Reading a nanobody interface against a DUF4878 domain-containing protein

The starting design is a nanobody that lays its CDR2 and CDR3 loops, along with some framework, against strands of a DUF4878 domain-containing protein from Gemmatimonadota. Every structure and outcome here is predicted rather than measured.

Target sequence: MRSRNFLVSAALATALAACGGGATTARPAAGPSGTAVQATAPASAVEQFIGYARQSKYTEMGYLFGTARGPLAESQAPERVARRMQAIASVLRAESYALNAMVNTPGRPEARTIMVELRQGRQSRQVPFTVVQGPAGTWLVEMVDMQAAIRPRS

Starting binder: EVQLVESGGGLVQPGGSLRLSCAASGFTLSVYHMSWVRQAPGKGLEWVATIAAYNGSTDYVDSVQGRFTISRDNAKKSLYLQMNSLRAEDTAVYYCARFDVDGNSVESAFAKRGQGTLVTVSS

Predicted complex (target, then binder):
């Protein structure tokens, strides 16, 4: 007698293996890390968010963007979410990127700031991303420093 | 076993310079993002600079940009921080750290660090 649910168990096993959390800490910034919808670490939230931005997947960006109260996509109209995510994605355009550090967010012990370097030719931009934990215990991008994203640093 | 040993700290007047060194062992230096972080008395860890794995691109906290230079020598398994134009607010214990992107806090992201070297900038 076959259970109709046994294949779901196999799929869970493979999905968990793919979501093993941060590949190498020593690698240069990669493109999208994969298929995870929810992020288990602050830097993973930023990596997935940038990955979706580079693919113009604004709906998916909206499920990784939010506050401690939850993702933006769960509280805002889809068109409004997409428009906001598209604006953010436009300033994140670059040939490559790296997540260079995690720092404390001043005055906010519940938040983390991930320092991202966006590279284009010989130019780079150092962009702080603020991340917070949402209600499900996963991490969301709360803010991207848009001024830093448009200002070359060197 | 990962080991990081910092050296080169000391007492220096404002406007002075110091060069910090970090001896790394137990891992291949070039395949990790390597950082300098610092801790002023009574404060938490503050990120200072990173040199990226492989290509060696660098990034700095705004307060030290243009004054500090991170570098590494993979053959000598060493990381360096050249600190110029030092200011009183640069007074801290400086740590050489390996950046772990899977960390959930600044402490866990830089948990692989040495004992630190004290830099005091005072007139």
């Amino acid at each position: 007698m076959r259970s109709r649910n046994f294949l779901v168990s196999a799929a869970l096993a493979t999905a968990l293996a793919a979501c093993g959390g941060g590949a190498t800490t020593a690698r240069p910034a990669a493109g999208p890390s994969g298929t995870a919808v929810q992020a288990t670490a602050p830097a993973s939230a930023v990596e997935q968010f940038i990955g979706y931005a580079r693919q113009s997947k604004y709906t998916e960006m909206g499920y990784l963007f939010g506050t401690a109260r939850g993702p933006l996509a769960e509280s805002q109209a889809p068109e409004r979410v997409a428009r906001r995510m598209q604006a953010i994605a436009s300033v994140l355009r670059a040939e490559s990127y790296a997540l260079n550090a995690m720092v404390n967010t001043p005055g906010r012990p519940e938040a983390r700031t991930i320092m991202v370097e966006l590279r284009q030719g010989r130019q780079s931009r150092q962009v702080p991303f603020t991340v917070v934990q949402g209600p499900a215990g996963t991490w969301l991008v709360e803010m991207v420093d848009m001024q830093a994203a448009i200002r070359p640093r060197s | 076993e990962v080991q990081l040993v910092e050296s080169g700290g000391g007492l220096v007047q404002p406007g002075g310079s110091l060069r910090l060194s970090c001896a790394a062992s137990g891992f291949t230096l070039s395949v990790y993002h390597m950082s300098w972080v610092r801790q002023a008395p009574g404060k938490g860890l503050e990120w200072v600079a990173t040199i990226a794995a492989y290509n060696g691109s660098t990034d700095y906290v705004d307060s030290v940009q243009g004054r500090f230079t991170i570098s590494r020598d993979n053959a000598k398994k060493s990381l360096y921080l050249q600190m110029n134009s030092l200011r009183a607010e640069d007074t801290a214990v400086y740590y050489c750290a390996r950046f772990d992107v899977d960390g959930n806090s600044v402490e866990s992201a830089f948990a692989k660090r040495g004992q630190g070297t004290l830099v005091t900038v005072s007139s």

Numbering runs sequentially along each chain, not by an antibody scheme. The binder's Trp47, Phe99, Val106 and Ala109 cover the largely hydrophobic target stretch from Leu99 to Val103. Nearby, binder Thr50 hydrogen-bonds to the backbone of target Asn100, and binder Ser57 to target Glu117 and Arg119. The binder's Asp59 and Asp62 form salt bridges with target Arg153.

What does valine in place of Ala53 do in the binder's CDR2?

Result: The mutant scores far below the start. Ala53 has no steady target contact and the mutant cannot be placed reliably, so contacts do not explain the drop.

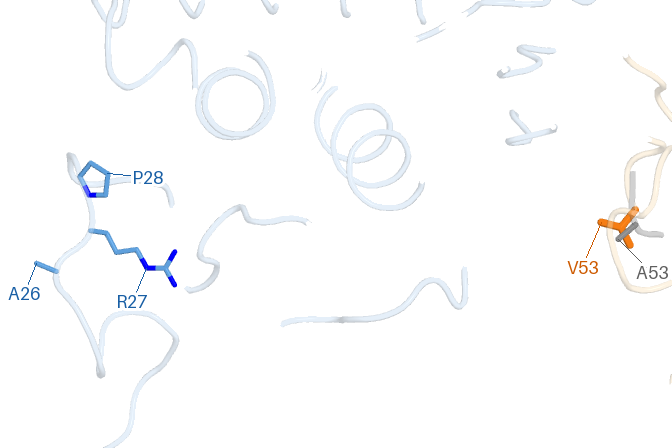
Valine (orange) in place of Ala53 (gray), with target Ala26, Arg27 and Pro28 (blue). These views use one predicted model apiece and draw its polar contacts as dashes; only those that persist from model to model count as bonds in the text.

How about histidine in place of Thr50 in CDR2, with tryptophan in place of Phe110 in CDR3?

Result: This pair scores below the start. Thr50 fits against target Asn100, while Phe110 grazes target Ala101 and Met102. Larger rings may crowd that strand, but the pose is uncertain and neither substitution can be blamed alone.

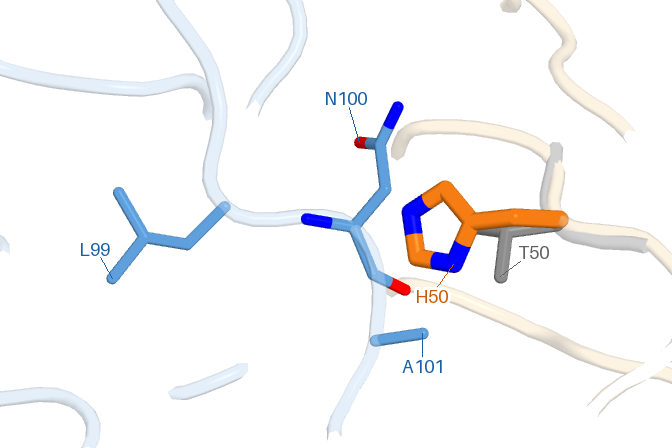
Histidine in place of Thr50, overlaid on the earlier pose near target Asn100.

Can CDR3 take leucine in place of Phe99?

Result: Leucine scores far below the start. Phenylalanine lies across target Leu99 through Met102, and no convincing pose emerges without it. A smaller, branched side chain probably cannot cover the same surface.

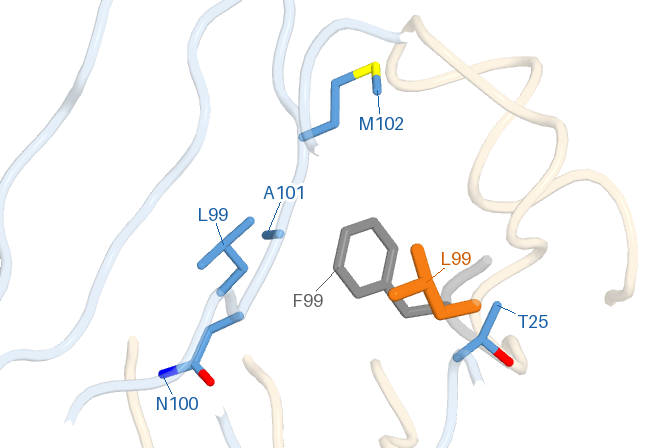
Leucine in place of Phe99, overlaid on the earlier pose along target Leu99 to Met102.

What follows from aspartate in place of the binder's Asn104, in CDR3?

Result: It scores far below the start, with no dependable pose. Asn104 bonds to target Arg112 through its backbone, which aspartate shares, so the new negative charge is the likelier cause.

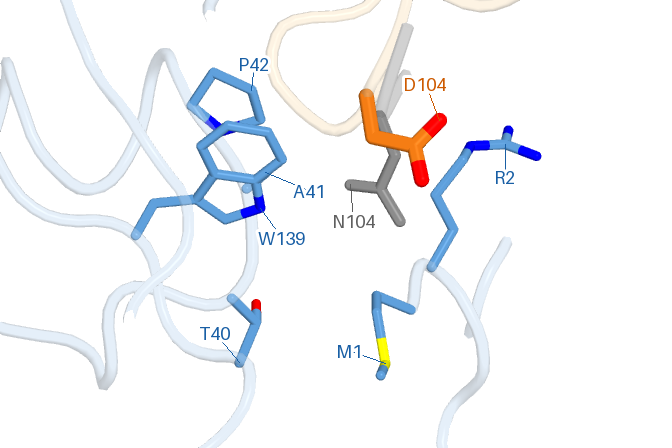
Aspartate in place of Asn104, with target Thr40, Ala41, Pro42 and Trp139.

And a charge reversal in CDR3, lysine in place of Asp102?

Result: The reversal scores far below the start. Asp102 only brushes target Ala23 and Ala41, and the mutant's placement is unresolved, leaving the cause unclear.

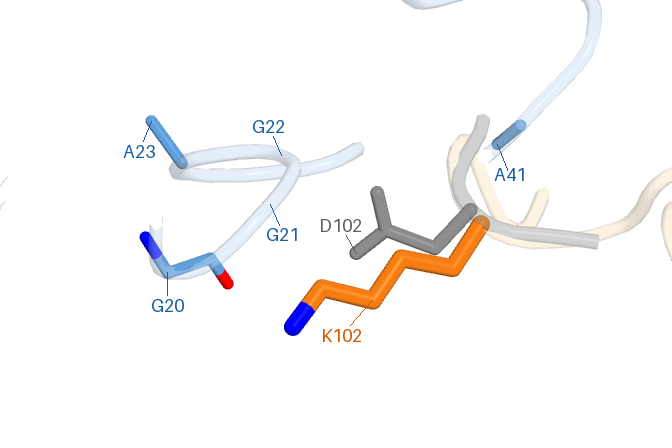
Lysine in place of Asp102, overlaid on the earlier pose near target Ala23 and Ala41.

Next door, how does glutamate in place of Val101 fare?

Result: Glutamate scores far below the start and yields no trustworthy pose. Valine lightly touches target Thr24, Ala41 and Ala43. With target Glu47 on the same helix as Ala43, an acid may be repelled.

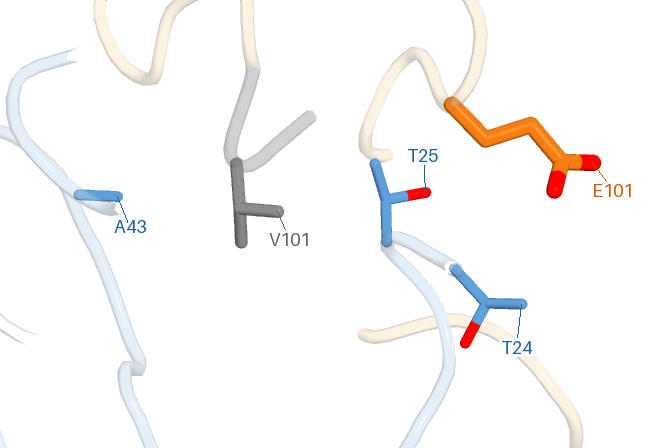
Glutamate in place of Val101, overlaid on the earlier pose near target Thr24 and Ala43.

What if CDR3 carries serine in place of Phe110?

Result: This mutant scores far below the start, and its pose is doubtful. Although the ring only skims target Ala101 and Met102, it may fill space or brace the loop as serine cannot.

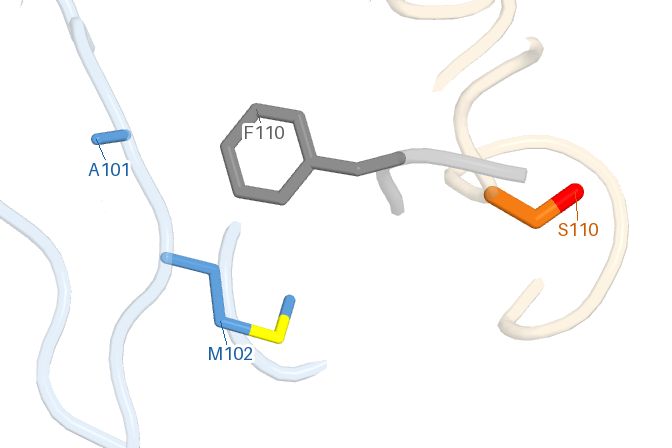
Serine in place of Phe110, overlaid on the earlier pose beside target Ala101 and Met102.

What about valine in place of Tyr54 in CDR2, together with tryptophan in place of Phe110?

Result: Together they score far below the start, without a clear pose. Tyr54 has no lasting target contact, and tryptophan may be too bulky beside target Met102, but their effects cannot be separated.

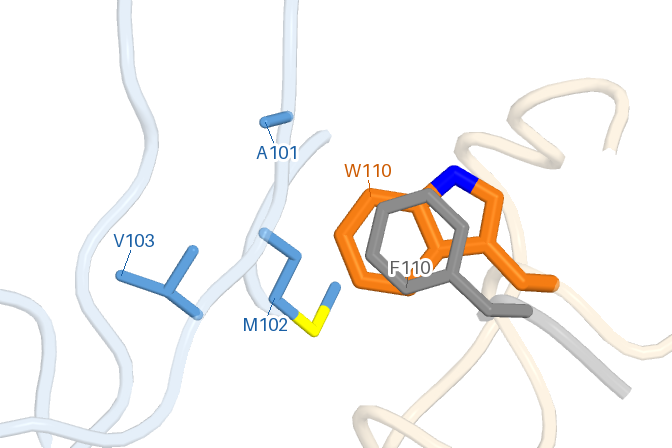
Tryptophan in place of Phe110, with target Ala101, Met102 and Val103.

Does tyrosine in place of Val106 suit CDR3?

Result: Tyrosine scores far below the start. Valine nestles against target Met102 and Val103, whereas the mutant has no settled placement. The spot probably lacks room for a long aromatic side chain.

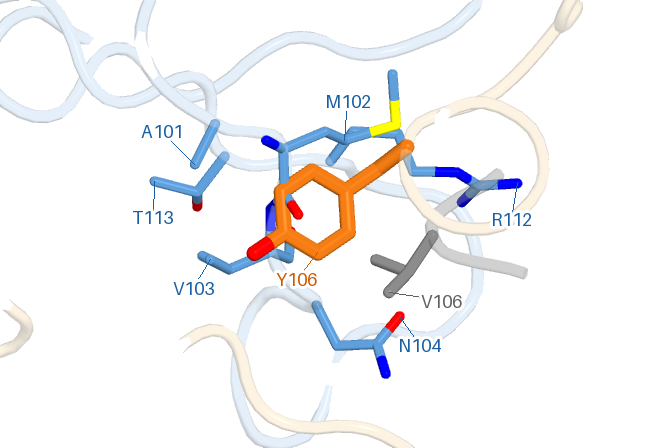
Tyrosine in place of Val106, overlaid on the earlier pose near target Met102 and Val103.

How does the same loop respond to tyrosine in place of Val101?

Result: It too scores far below the start, with the pose left uncertain. A rigid ring may fit poorly near target Ala43, though valine's faint contacts offer little evidence.

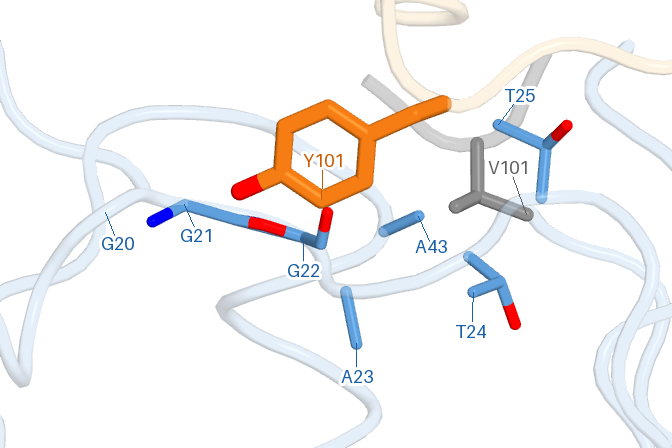
Tyrosine in place of Val101, overlaid on the earlier pose near target Thr24 and Ala43.

What comes of alanine in place of Ser105 and threonine in place of Val106, both in CDR3?

Result: The pair scores far below the start and has no reliable pose. Alanine removes a hydroxyl near target Met102 and Arg112, while threonine adds one against target Met102 and Val103. Either shift in polarity could be responsible.

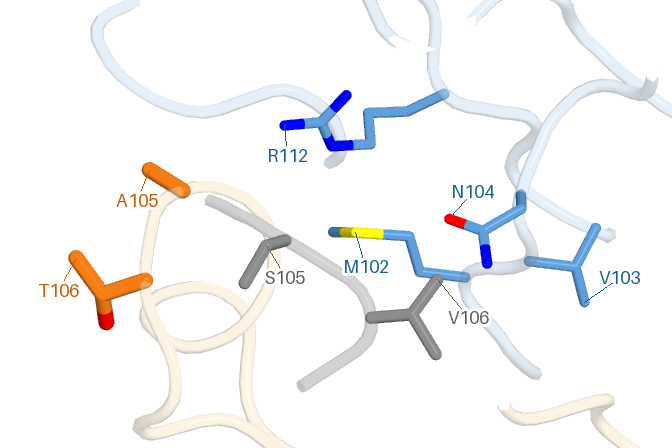
Alanine in place of Ser105 and threonine in place of Val106, overlaid on the earlier pose near target Met102, Val103 and Arg112.

What does tyrosine in place of Phe110 do in CDR3?

Result: This mutant scores far above the start and becomes the best design so far. Where phenylalanine only grazed the strand, tyrosine hydrogen-bonds to the backbone of target Met102. Elsewhere, binder His33 gains a hydrogen bond to target Asn100 and binder Val101 settles on target Leu99, while binder Trp47 loses target Met115. Keeping the ring and adding a hydroxyl plausibly anchors the loop to the strand.

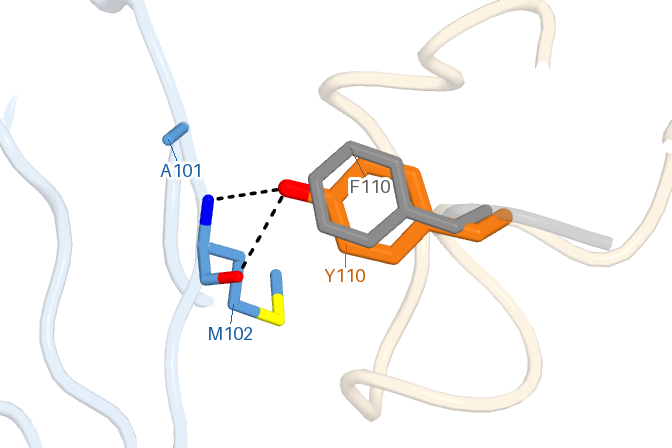
Tyrosine in place of Phe110, with target Ala101 and Met102.

With Tyr110 kept, how about glutamate in place of Asn55 in CDR2 and tryptophan in place of Asp100 in CDR3?

Result: The combination scores far below the best design so far. Glu55 loses asparagine's slight contact with target Arg119. Asp100 had no steady partner, whereas Trp100 presses on target Ala43, Leu99 through Met102, and Ile114. The binder also sits differently, so the new packing may displace a better arrangement, though either substitution could contribute.

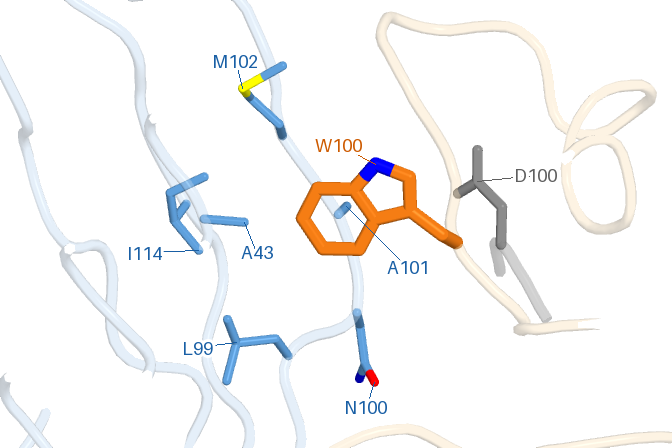
Tryptophan in place of Asp100, with the old binder overlaid on the new pose near target Ala43, Leu99 to Met102, and Ile114.

What happens with arginine in place of Val101 in CDR3?

Result: It scores about level with the best design so far and is not kept. Valine's contact with target Leu99 gives way to packing against target Ala43 and Glu47, plus a salt bridge to the latter. The pose shifts, and gains and losses seem to cancel.

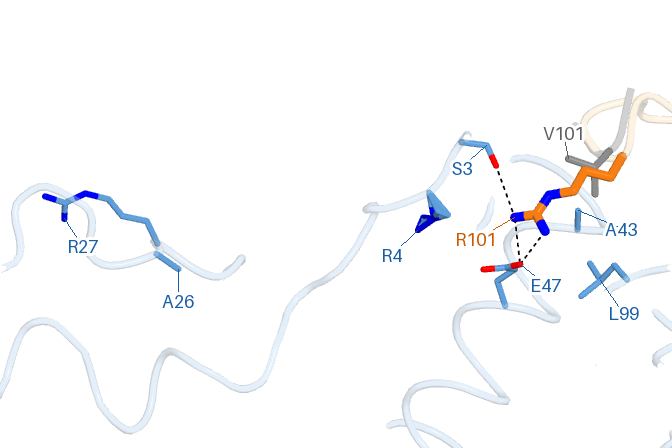
Arginine in place of Val101, with target Ala43, Glu47 and Leu99.

And lysine in place of Val101, with threonine in place of Asn104 in the same loop?

Result: This pair scores above the best design so far, and both substitutions are carried forward. Lys101 trades target Leu99 for Ala43 and Glu47, forming a salt bridge with the glutamate. Thr104 keeps the backbone bond to target Arg112 and adds packing against target Ala41 and Pro42, which may suit its methyl group. Arginine made the same bridge without a gain, so the bridge alone may not suffice, and neither substitution earns sole credit.

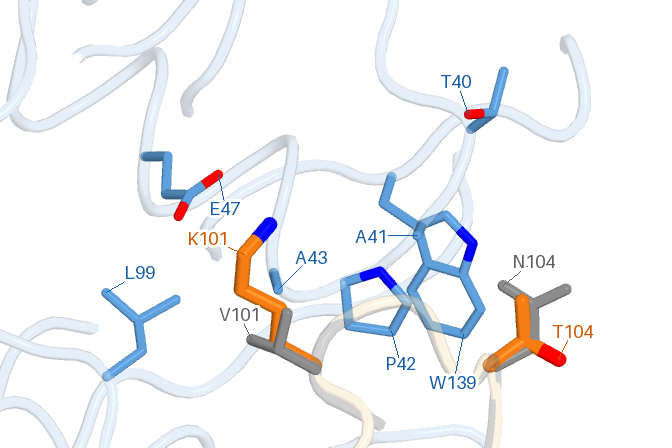
Lysine in place of Val101 and threonine in place of Asn104, with target Ala41, Pro42, Ala43 and Glu47.

Over in CDR1, what does threonine in place of Val31 do?

Result: The mutant roughly ties the best design so far and is set aside. Neither side chain holds a target contact, which probably explains the indifference.

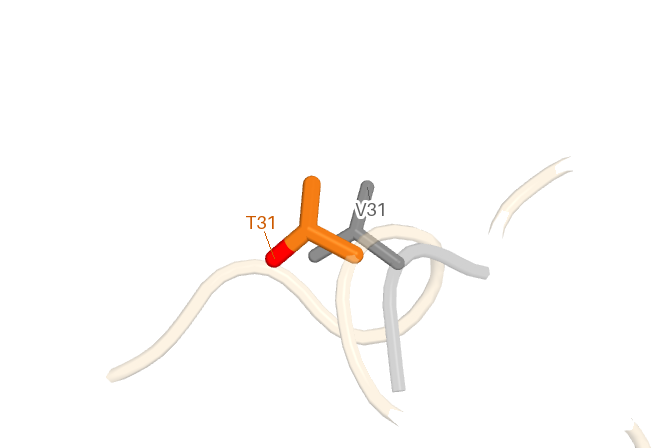
Threonine in place of Val31, with no target residue close enough to draw.

How does CDR2 take glutamine in place of Ala52?

Result: Glutamine scores about even with the best design so far, so alanine stays. The longer side chain turns faint contact with target Asn100 and Arg119 into hydrogen bonds with target Asn100 and Glu117, and binder Asp59 also engages that asparagine. However, binder His33 loses target Asn100 and binder Ser57 loses target Glu117, suggesting a mere exchange of partners.

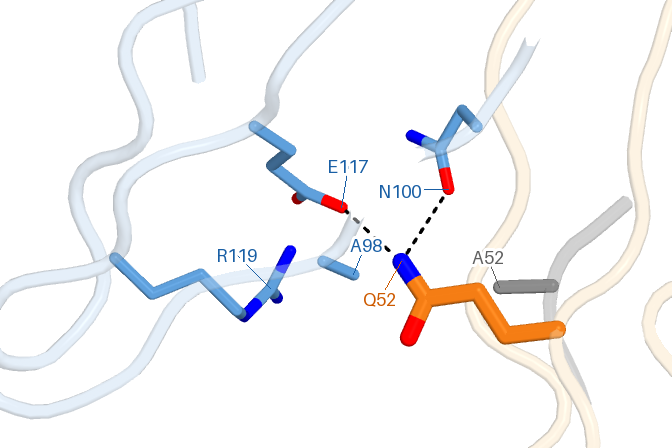
Glutamine in place of Ala52, with target Asn100, Glu117 and Arg119.

The best design overall carries Lys101, Thr104 and Tyr110. It scores far above the start, and its interface is predicted with confidence.

Final binder: EVQLVESGGGLVQPGGSLRLSCAASGFTLSVYHMSWVRQAPGKGLEWVATIAAYNGSTDYVDSVQGRFTISRDNAKKSLYLQMNSLRAEDTAVYYCARFDKDGTSVESAYAKRGQGTLVTVSS

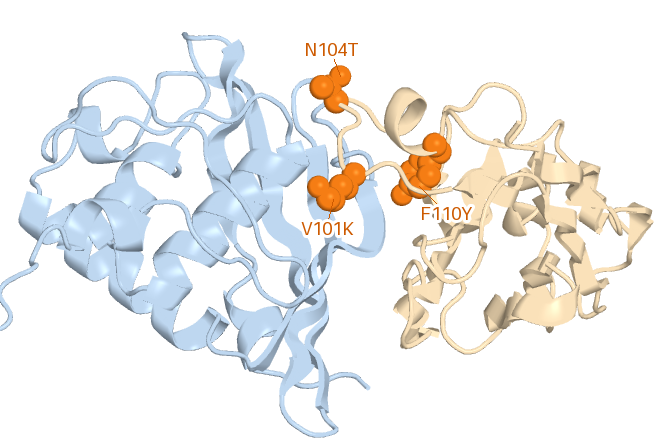
The final complex, with the target pale blue, the binder pale orange and side chains that differ from the start as orange spheres.

Against this target, the predictions favor hydrophobic cover for the strand from Leu99 to Val103, supplied by the binder's aromatic Trp47 and Phe99 and compact Val106 and Ala109. Their clearest preference is tyrosine at binder position 110, bonding to the backbone of target Met102. The binder's polar His33, Thr50 and Ser57 serve target Asn100, Glu117 and Arg119, while its Lys101 and Thr104 are favored as a pair, facing target Glu47 and the Ala41 and Pro42 patch.

The predictions disfavor shrinking the binder's rings at 99 or 110. In the starting design they also go against glutamate at 101, aspartate at 104, tyrosine at 101 or 106, valine at 53 and lysine at 102. Extra contacts deserve caution when they move the pose or simply take over existing bonds.